# Shaping a minibinder for an archaeal phosphatase

The target is a serine/threonine protein phosphatase from Thermoproteaceae.

Target sequence: MAHERGRCSGQSLLQRLSPIQADVTVKLTQRLVAVDLKELFREAAAKFAEGGLVLDIREKELVIVGDLHGDRDTLDIILEKWGNKKLLFLGDYVDRGRHGLEVLKTVVGLYLEGRAYVLRGNHESPLMNEDGGFIDELCLLKRLPNCAELYGEIEKMFARMPLAAKINDVLLAVHGGVPLKEPSMEPAALEELKAVRGDLTLPEDPLAFQALWNDPCDCESYMPSPRGPGIWLYGRRPTAEFLKREGLKGIVRGHLYVEQGFVRHNSVVYTIFSSKAGPYRAVRPKIGIYSGDILAIKDVYTDDTLAEIKI

Starting binder: MTLSEENQDKAREKLRRIKRRNPNLTPEQMKRAVARAFYRVFDDPPVSADSPEYEQFLEFQEQLFEEFG

In silico complex, binder last:
């Protein structure tokens, strides 16, 4: 992410260059290279803490990005093609691929610049990072000094990331899906997710946990998840009940890898997967472009449109 | 992902270590410990309810809870 330096006048910089016209943004990119990583993640953690657990997004156009899992190359292509637009990242920035830190720095940087909204995935958690590759990336592959202290700041930031977003009062965005409240198994309201007061580290709170871990199913009601206990597959009925209660028309999410990088469930739930790193080499990564009432699914590498979905 | 013998052994070893270090876990704490071991070892399982692997994963989850709960 290095860039050729300009002079340190803010007026001079704005007058001579667009932030994207040269090789890289002159001042901001060079500042990010020079900035202490711990300071970056502390700043982001503070900003996430102010924003709450469920975002209310109002945007004319939004580029929606699924799981990245340390896929720096795919992220670079996404930003080259669509990075001048407002982005929404659905989670899972780290683990599996080898460039989780680079992906995380980039996504957090865009967030701090006001260019992206950033949701938590199930891999933004010490639960998964111990064996998922990210801690080993920091401490064994990159051999960062004081990597445990750096990871401690990242862990604190993860716990403060939002769990979900409403987009234009039309779509829910979430990494996993609709939480189901035991024992009734009724879908949780967004108000209940906003009001979560439980531990968010792993997260231990069952509604927060399910928001990050649940998947849709081709089933009427719900089923236990093969991902493990406390995780559910949510079917047609709880999906429809949730959407009707919240006044929404659909759910966009990540969490499930699929070779085509996109799959539609139960007519109204849309999975986007944006990584081909590590175990995902066969994936053809996708992103969504949501504008007006259309969600367009774009192939990251070919720029082909796989689908245009009227919401 | 499959329920390989190696992965089943990894999950059991993690749980044995947790139980040795924490002999007074409540049932709810032990349920969370079983779940944690499972999530870490069997990431990205097939989520289709139609697959034969679906039932195998559920059976293994129950086996771990019964063994360690």

All structures and effects on binding described here are computed predictions, not measurements.

## Helix 2 and its neighbors

The first trial makes Y39R/Y54H in the starting binder, which is the reference until a variant outranks it. Binder Tyr39, on helix 2, lies against target Leu127, Phe209, Trp213 and Ile231, while binder Tyr54, on helix 3, covers target Met223 and Pro226. Each also hydrogen-bonds to the target backbone. Predicted binding is far weaker, and no reliable pose emerges. Putting more polar side chains on two nonpolar patches is a plausible cause.

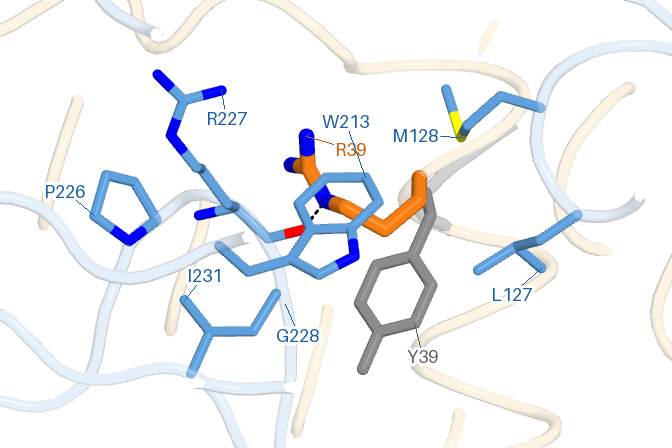
Y39R near target Leu127, Trp213 and Ile231, with the old side chain gray, the new one orange and target residues blue. Only one of the repeated predictions is pictured each time, with dashes for its possible hydrogen bonds; some don't hold up in repeat predictions, and the text doesn't count them.

Y39F/F57E removes the hydroxyl with which binder Tyr39 bonds to the backbone of target Pro229, and replaces a ring resting on target Pro226. The variant ranks far worse. The binder shifts, bringing its Phe39 beside target Arg96, His123 and Met128, while its Glu57 hardly reaches the proline. Binder Arg40 also loses its salt bridge to target Glu130, so the new position may sacrifice more than it gains.

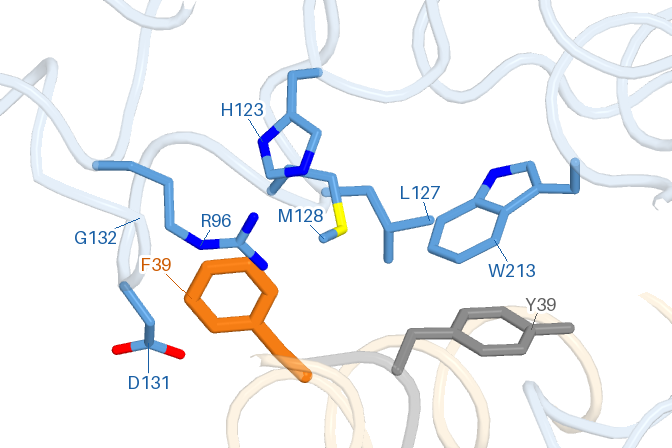
Y39F among target Arg96, His123, Met128 and Trp213.

In D43M/L58F, the binder gives up loop residue Asp43, which pairs with target Arg96 and hydrogen-bonds to target His123, and Leu58, which touches target Pro224. This is predicted to impair binding severely, and the binder cannot be placed with confidence. The lost carboxylate near the arginine may matter, though its effect cannot be separated from that of the added ring.

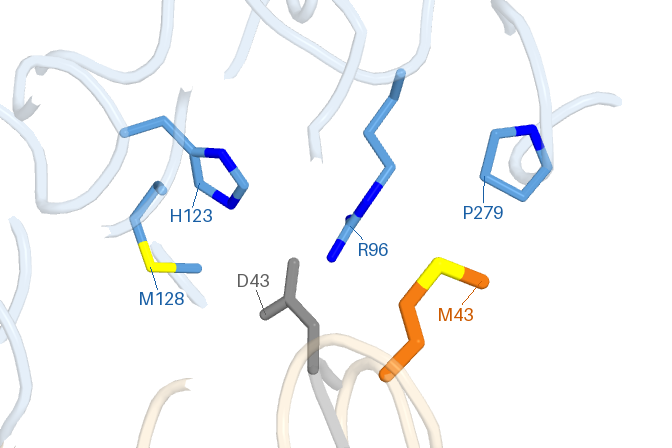
D43M beside target Arg96, His123 and Met128.

F57A/Q61F moves an aromatic ring along helix 3. In the reference, binder Phe57 meets target Pro226, and binder Gln61 hydrogen-bonds to the backbone of target Ser225. Predicted binding is much weaker. Both new side chains touch target Pro226, but phenylalanine cannot make the glutamine's hydrogen bond, and its nonpolar contacts apparently do not compensate.

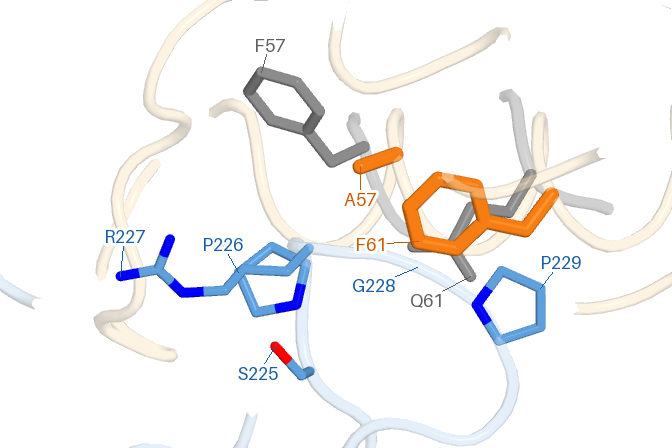
F57A/Q61F along target Ser225 to Pro229.

E28V/Y39E removes an acid with no persistent target contact and puts another in place of binder Tyr39, which rests on the patch around target Phe209 and Trp213. The pair is predicted to boost binding greatly and becomes the reference. In a shifted pose, binder Glu39 forms salt bridges with target Arg96 and Arg227 and a hydrogen bond with target His123, while binder Val28 touches target Glu204. A carboxylate between two arginines is the likely attraction, although removing a negative charge near target Glu204 could also help.

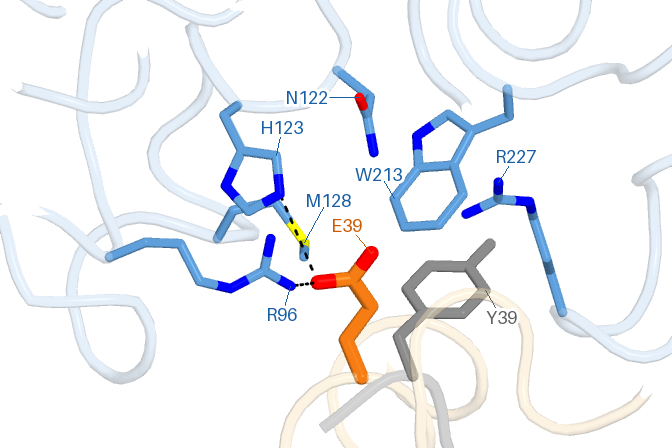
Y39E with target Arg96, His123 and Arg227, the old binder overlaid on the new pose.

## The target's proline-rich loop and acidic edge

F38R/Q61M alters binder Phe38, which only grazes target Pro226 and Arg227, and binder Gln61, now hydrogen-bonded to the backbone of target Ser225 and Pro226. It ranks far worse than the new reference and yields no dependable pose. Methionine cannot keep those bonds, and the added positive charge may be repelled by target Arg227.

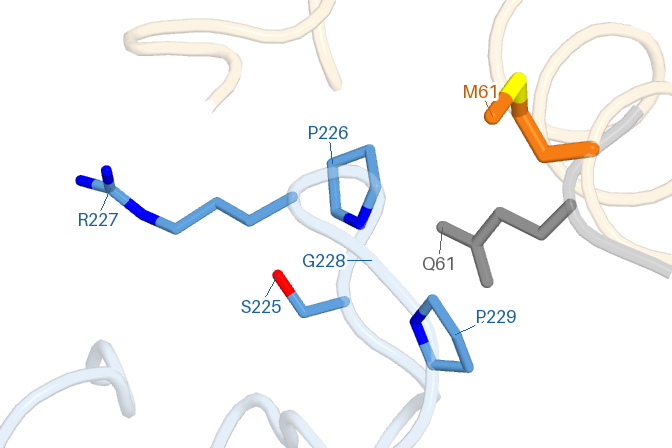
Q61M near target Ser225 and Pro226, the variant overlaid on the reference pose.

V28I/F38Y adds one carbon to binder Val28, which touches target Glu204, and a hydroxyl to binder Phe38 at the fringe of the target loop. The changes are predicted to diminish binding sharply. Both new residues keep essentially the same partners, so the contacts do not explain the result.

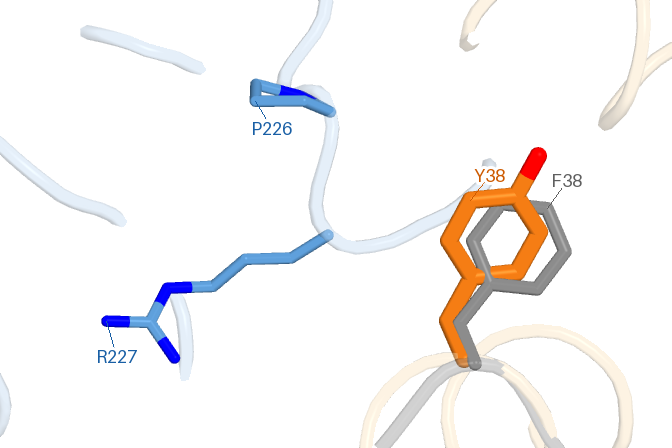
F38Y next to target Pro226 and Arg227.

R21Y/R36K replaces two binder arginines: Arg21 on helix 1 pairs with target Glu130, and Arg36 on helix 2 pairs with target Glu130 and Asp131. Predicted binding is far weaker. The lysine keeps both of its salt bridges, but the tyrosine finds no lasting partner, and binder Glu39 loses its hydrogen bond to target His123. These missing polar links probably contribute.

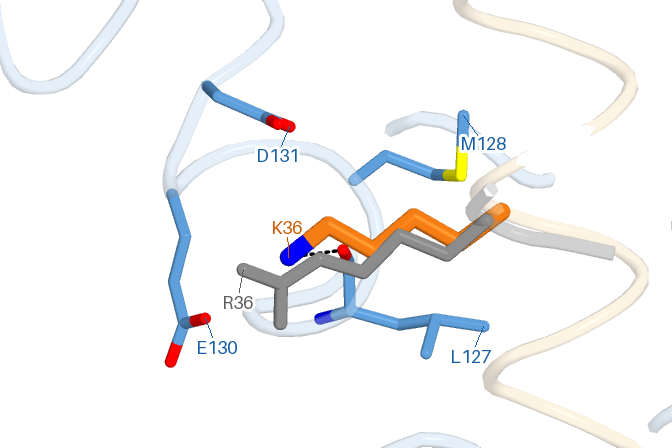
R36K with target Leu127, Met128, Glu130 and Asp131.

## Around the target's basic site

E39I/L58M exchanges the binder's carboxylate between target Arg96 and Arg227, along with its leucine on target Pro224. The design ranks far worse. Binder Met58 stays on the proline, but the pose shifts and binder Ile39 settles on target Phe209, Trp213 and Ile231, much as the original tyrosine did. Nonpolar packing from this position seems a poor substitute for the salt bridges.

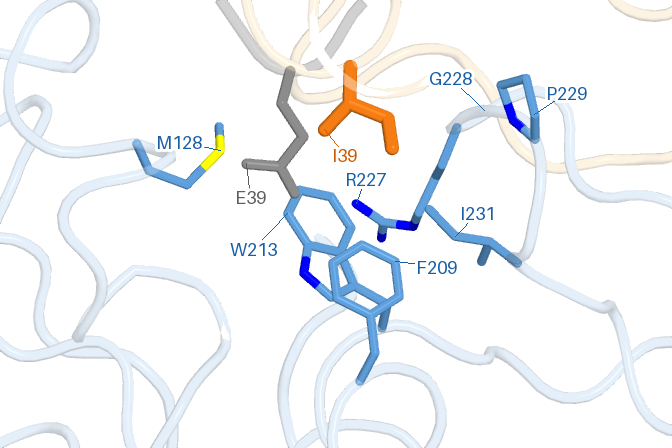
E39I with target Phe209, Trp213 and Ile231, the old binder overlaid on the new pose.

R21I/F38L places aliphatic side chains at binder Arg21, the partner of target Glu130, and binder Phe38, which skims target Pro226 and Arg227. This is predicted to impair binding greatly. The leucine remains peripheral and the isoleucine makes no stable contact. Losing the salt bridge to target Glu130, together with one between binder Asp44 and target Arg227, may account for the decline.

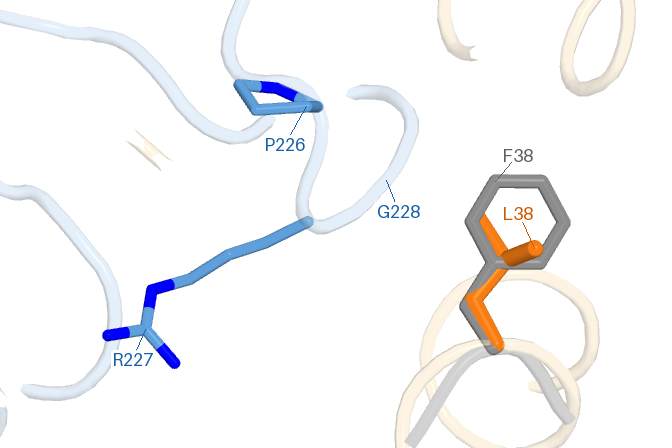
F38L beside target Pro226, Arg227 and Gly228.

P45W/L58W introduces tryptophan at binder Pro45, which contacts target Arg227 and Leu256, and at binder Leu58, over target Pro224. Predicted binding is much weaker, with no well-defined pose. The rings may be too bulky for these sites, and removing the proline could loosen the binder's loop.

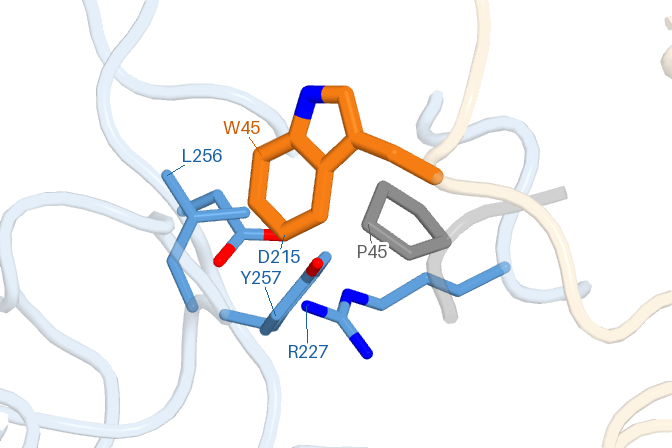
P45W near target Arg227, Leu256 and Tyr257, the variant overlaid on the reference pose.

E39L/Y54L substitutes leucine for binder Glu39, paired with target Arg96 and Arg227, and for binder Tyr54, hydrogen-bonded to the backbone of target Pro224. The variant ranks far worse, and its placement is uncertain. Leucine can supply neither polar interaction, so two anchors are probably lost together.

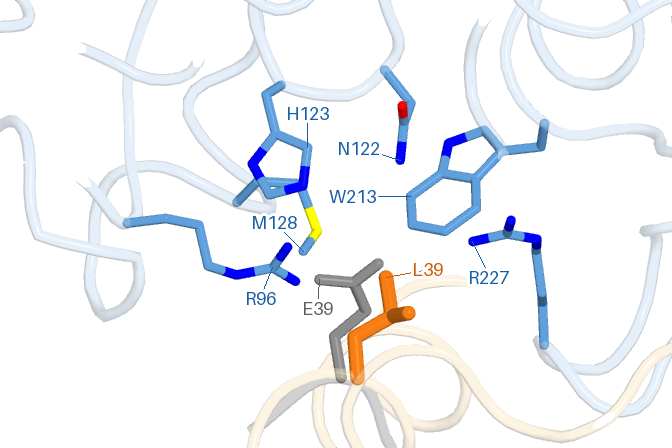
E39L among target Arg96, His123, Trp213 and Arg227.

## The hydrophobic patch and its flanks

R21L/Q61S changes binder Arg21, linked to target Glu130, and binder Gln61, bonded to the backbone of target Ser225 and Pro226. It is predicted to diminish binding. The leucine has no consistent partner, and the serine only brushes target Gly228 and Pro229. One flank thus loses a salt bridge, while on the other serine appears too short to replace glutamine's hydrogen bonds.

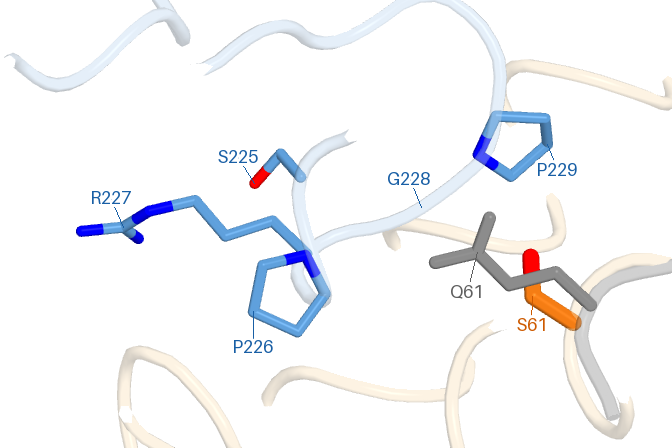
Q61S along target Ser225 to Pro229.

R32F/R36A removes two arginines from helix 2. Binder Arg32 lies across target Leu127, Leu202 and Phe209 and bonds to the backbone of target Pro203 and Glu204, while binder Arg36 pairs with target Glu130 and Asp131. Predicted binding is stronger, and both mutations join the reference. Binder Phe32 nestles among target Leu127, Met128, Leu202, Pro203, Phe209 and Trp213. Binder Ala36 and Ile18 touch target Leu127, and binder Val28 gains target Pro206 and Phe209. Fuller burial of this nonpolar surface likely outweighs the lost polar bonds, though neither mutation is tested alone.

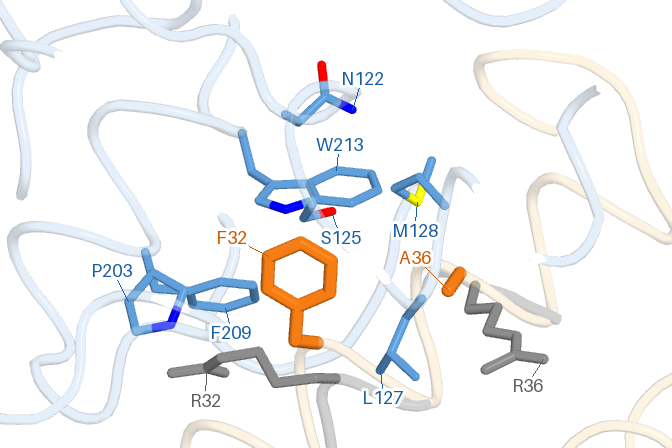
R32F/R36A with target Leu127, Met128, Phe209 and Trp213.

V28T/P45I alters binder Val28, now against target Glu204, Pro206 and Phe209, and binder Pro45, against target Arg227 and Leu256. It ranks worse and is not kept. The threonine retains only target Glu204, the isoleucine meets target Pro226 and Arg227, and binder Asp44 loses its salt bridges to target Arg96 and Arg227. Reduced nonpolar contact and a rearranged loop are both plausible causes.

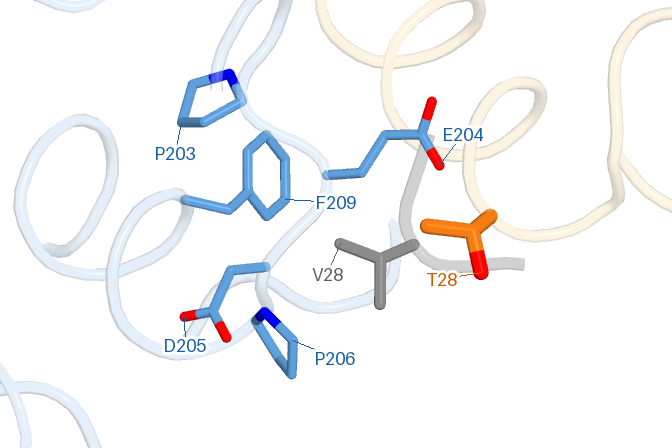
V28T beside target Glu204, Pro206 and Phe209.

## The whole interface

The best design carries E28V/R32F/R36A/Y39E. It ranks far better than the starting binder, and its interface is predicted with confidence.

Final binder: MTLSEENQDKAREKLRRIKRRNPNLTPVQMKFAVAAAFERVFDDPPVSADSPEYEQFLEFQEQLFEEFG

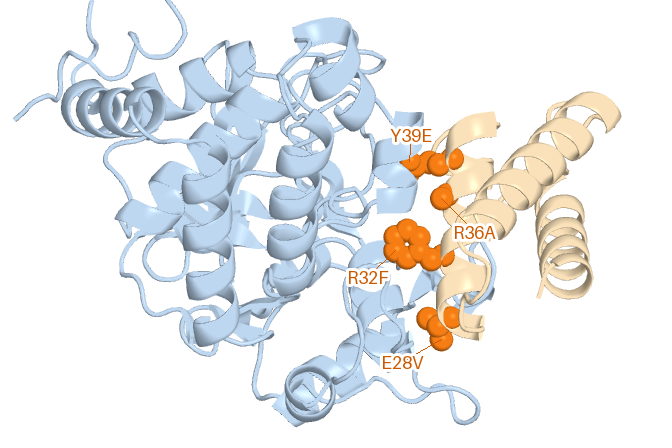
The final complex, with the target pale blue, the binder pale orange and the side chains of E28V/R32F/R36A/Y39E as orange spheres.

Because every trial pairs two mutations, preferences at single positions remain inferences. The predictions favor a helix 2 that offers two kinds of chemistry. Nonpolar binder residues, with an aromatic ring at 32, valine at 28 and a small side chain at 36, cover the patch around target Leu127, Phe209 and Trp213. A carboxylate at binder position 39 engages target Arg96 and His123.

Around this core, the predictions favor keeping binder Arg21 opposite target Glu130, and binder Asp44 and Pro45 beside the target's arginines. On helix 3, binder Tyr54 and Gln61 supply the reach and polar groups to bond to the backbone of the target's proline-rich loop. The predictions disfavor variants with a basic or nonpolar residue at binder position 39, an uncharged one at 21, or bulkier ones at 45 and 58. They also counsel caution in replacing binder Phe38, despite how little of the target it touches.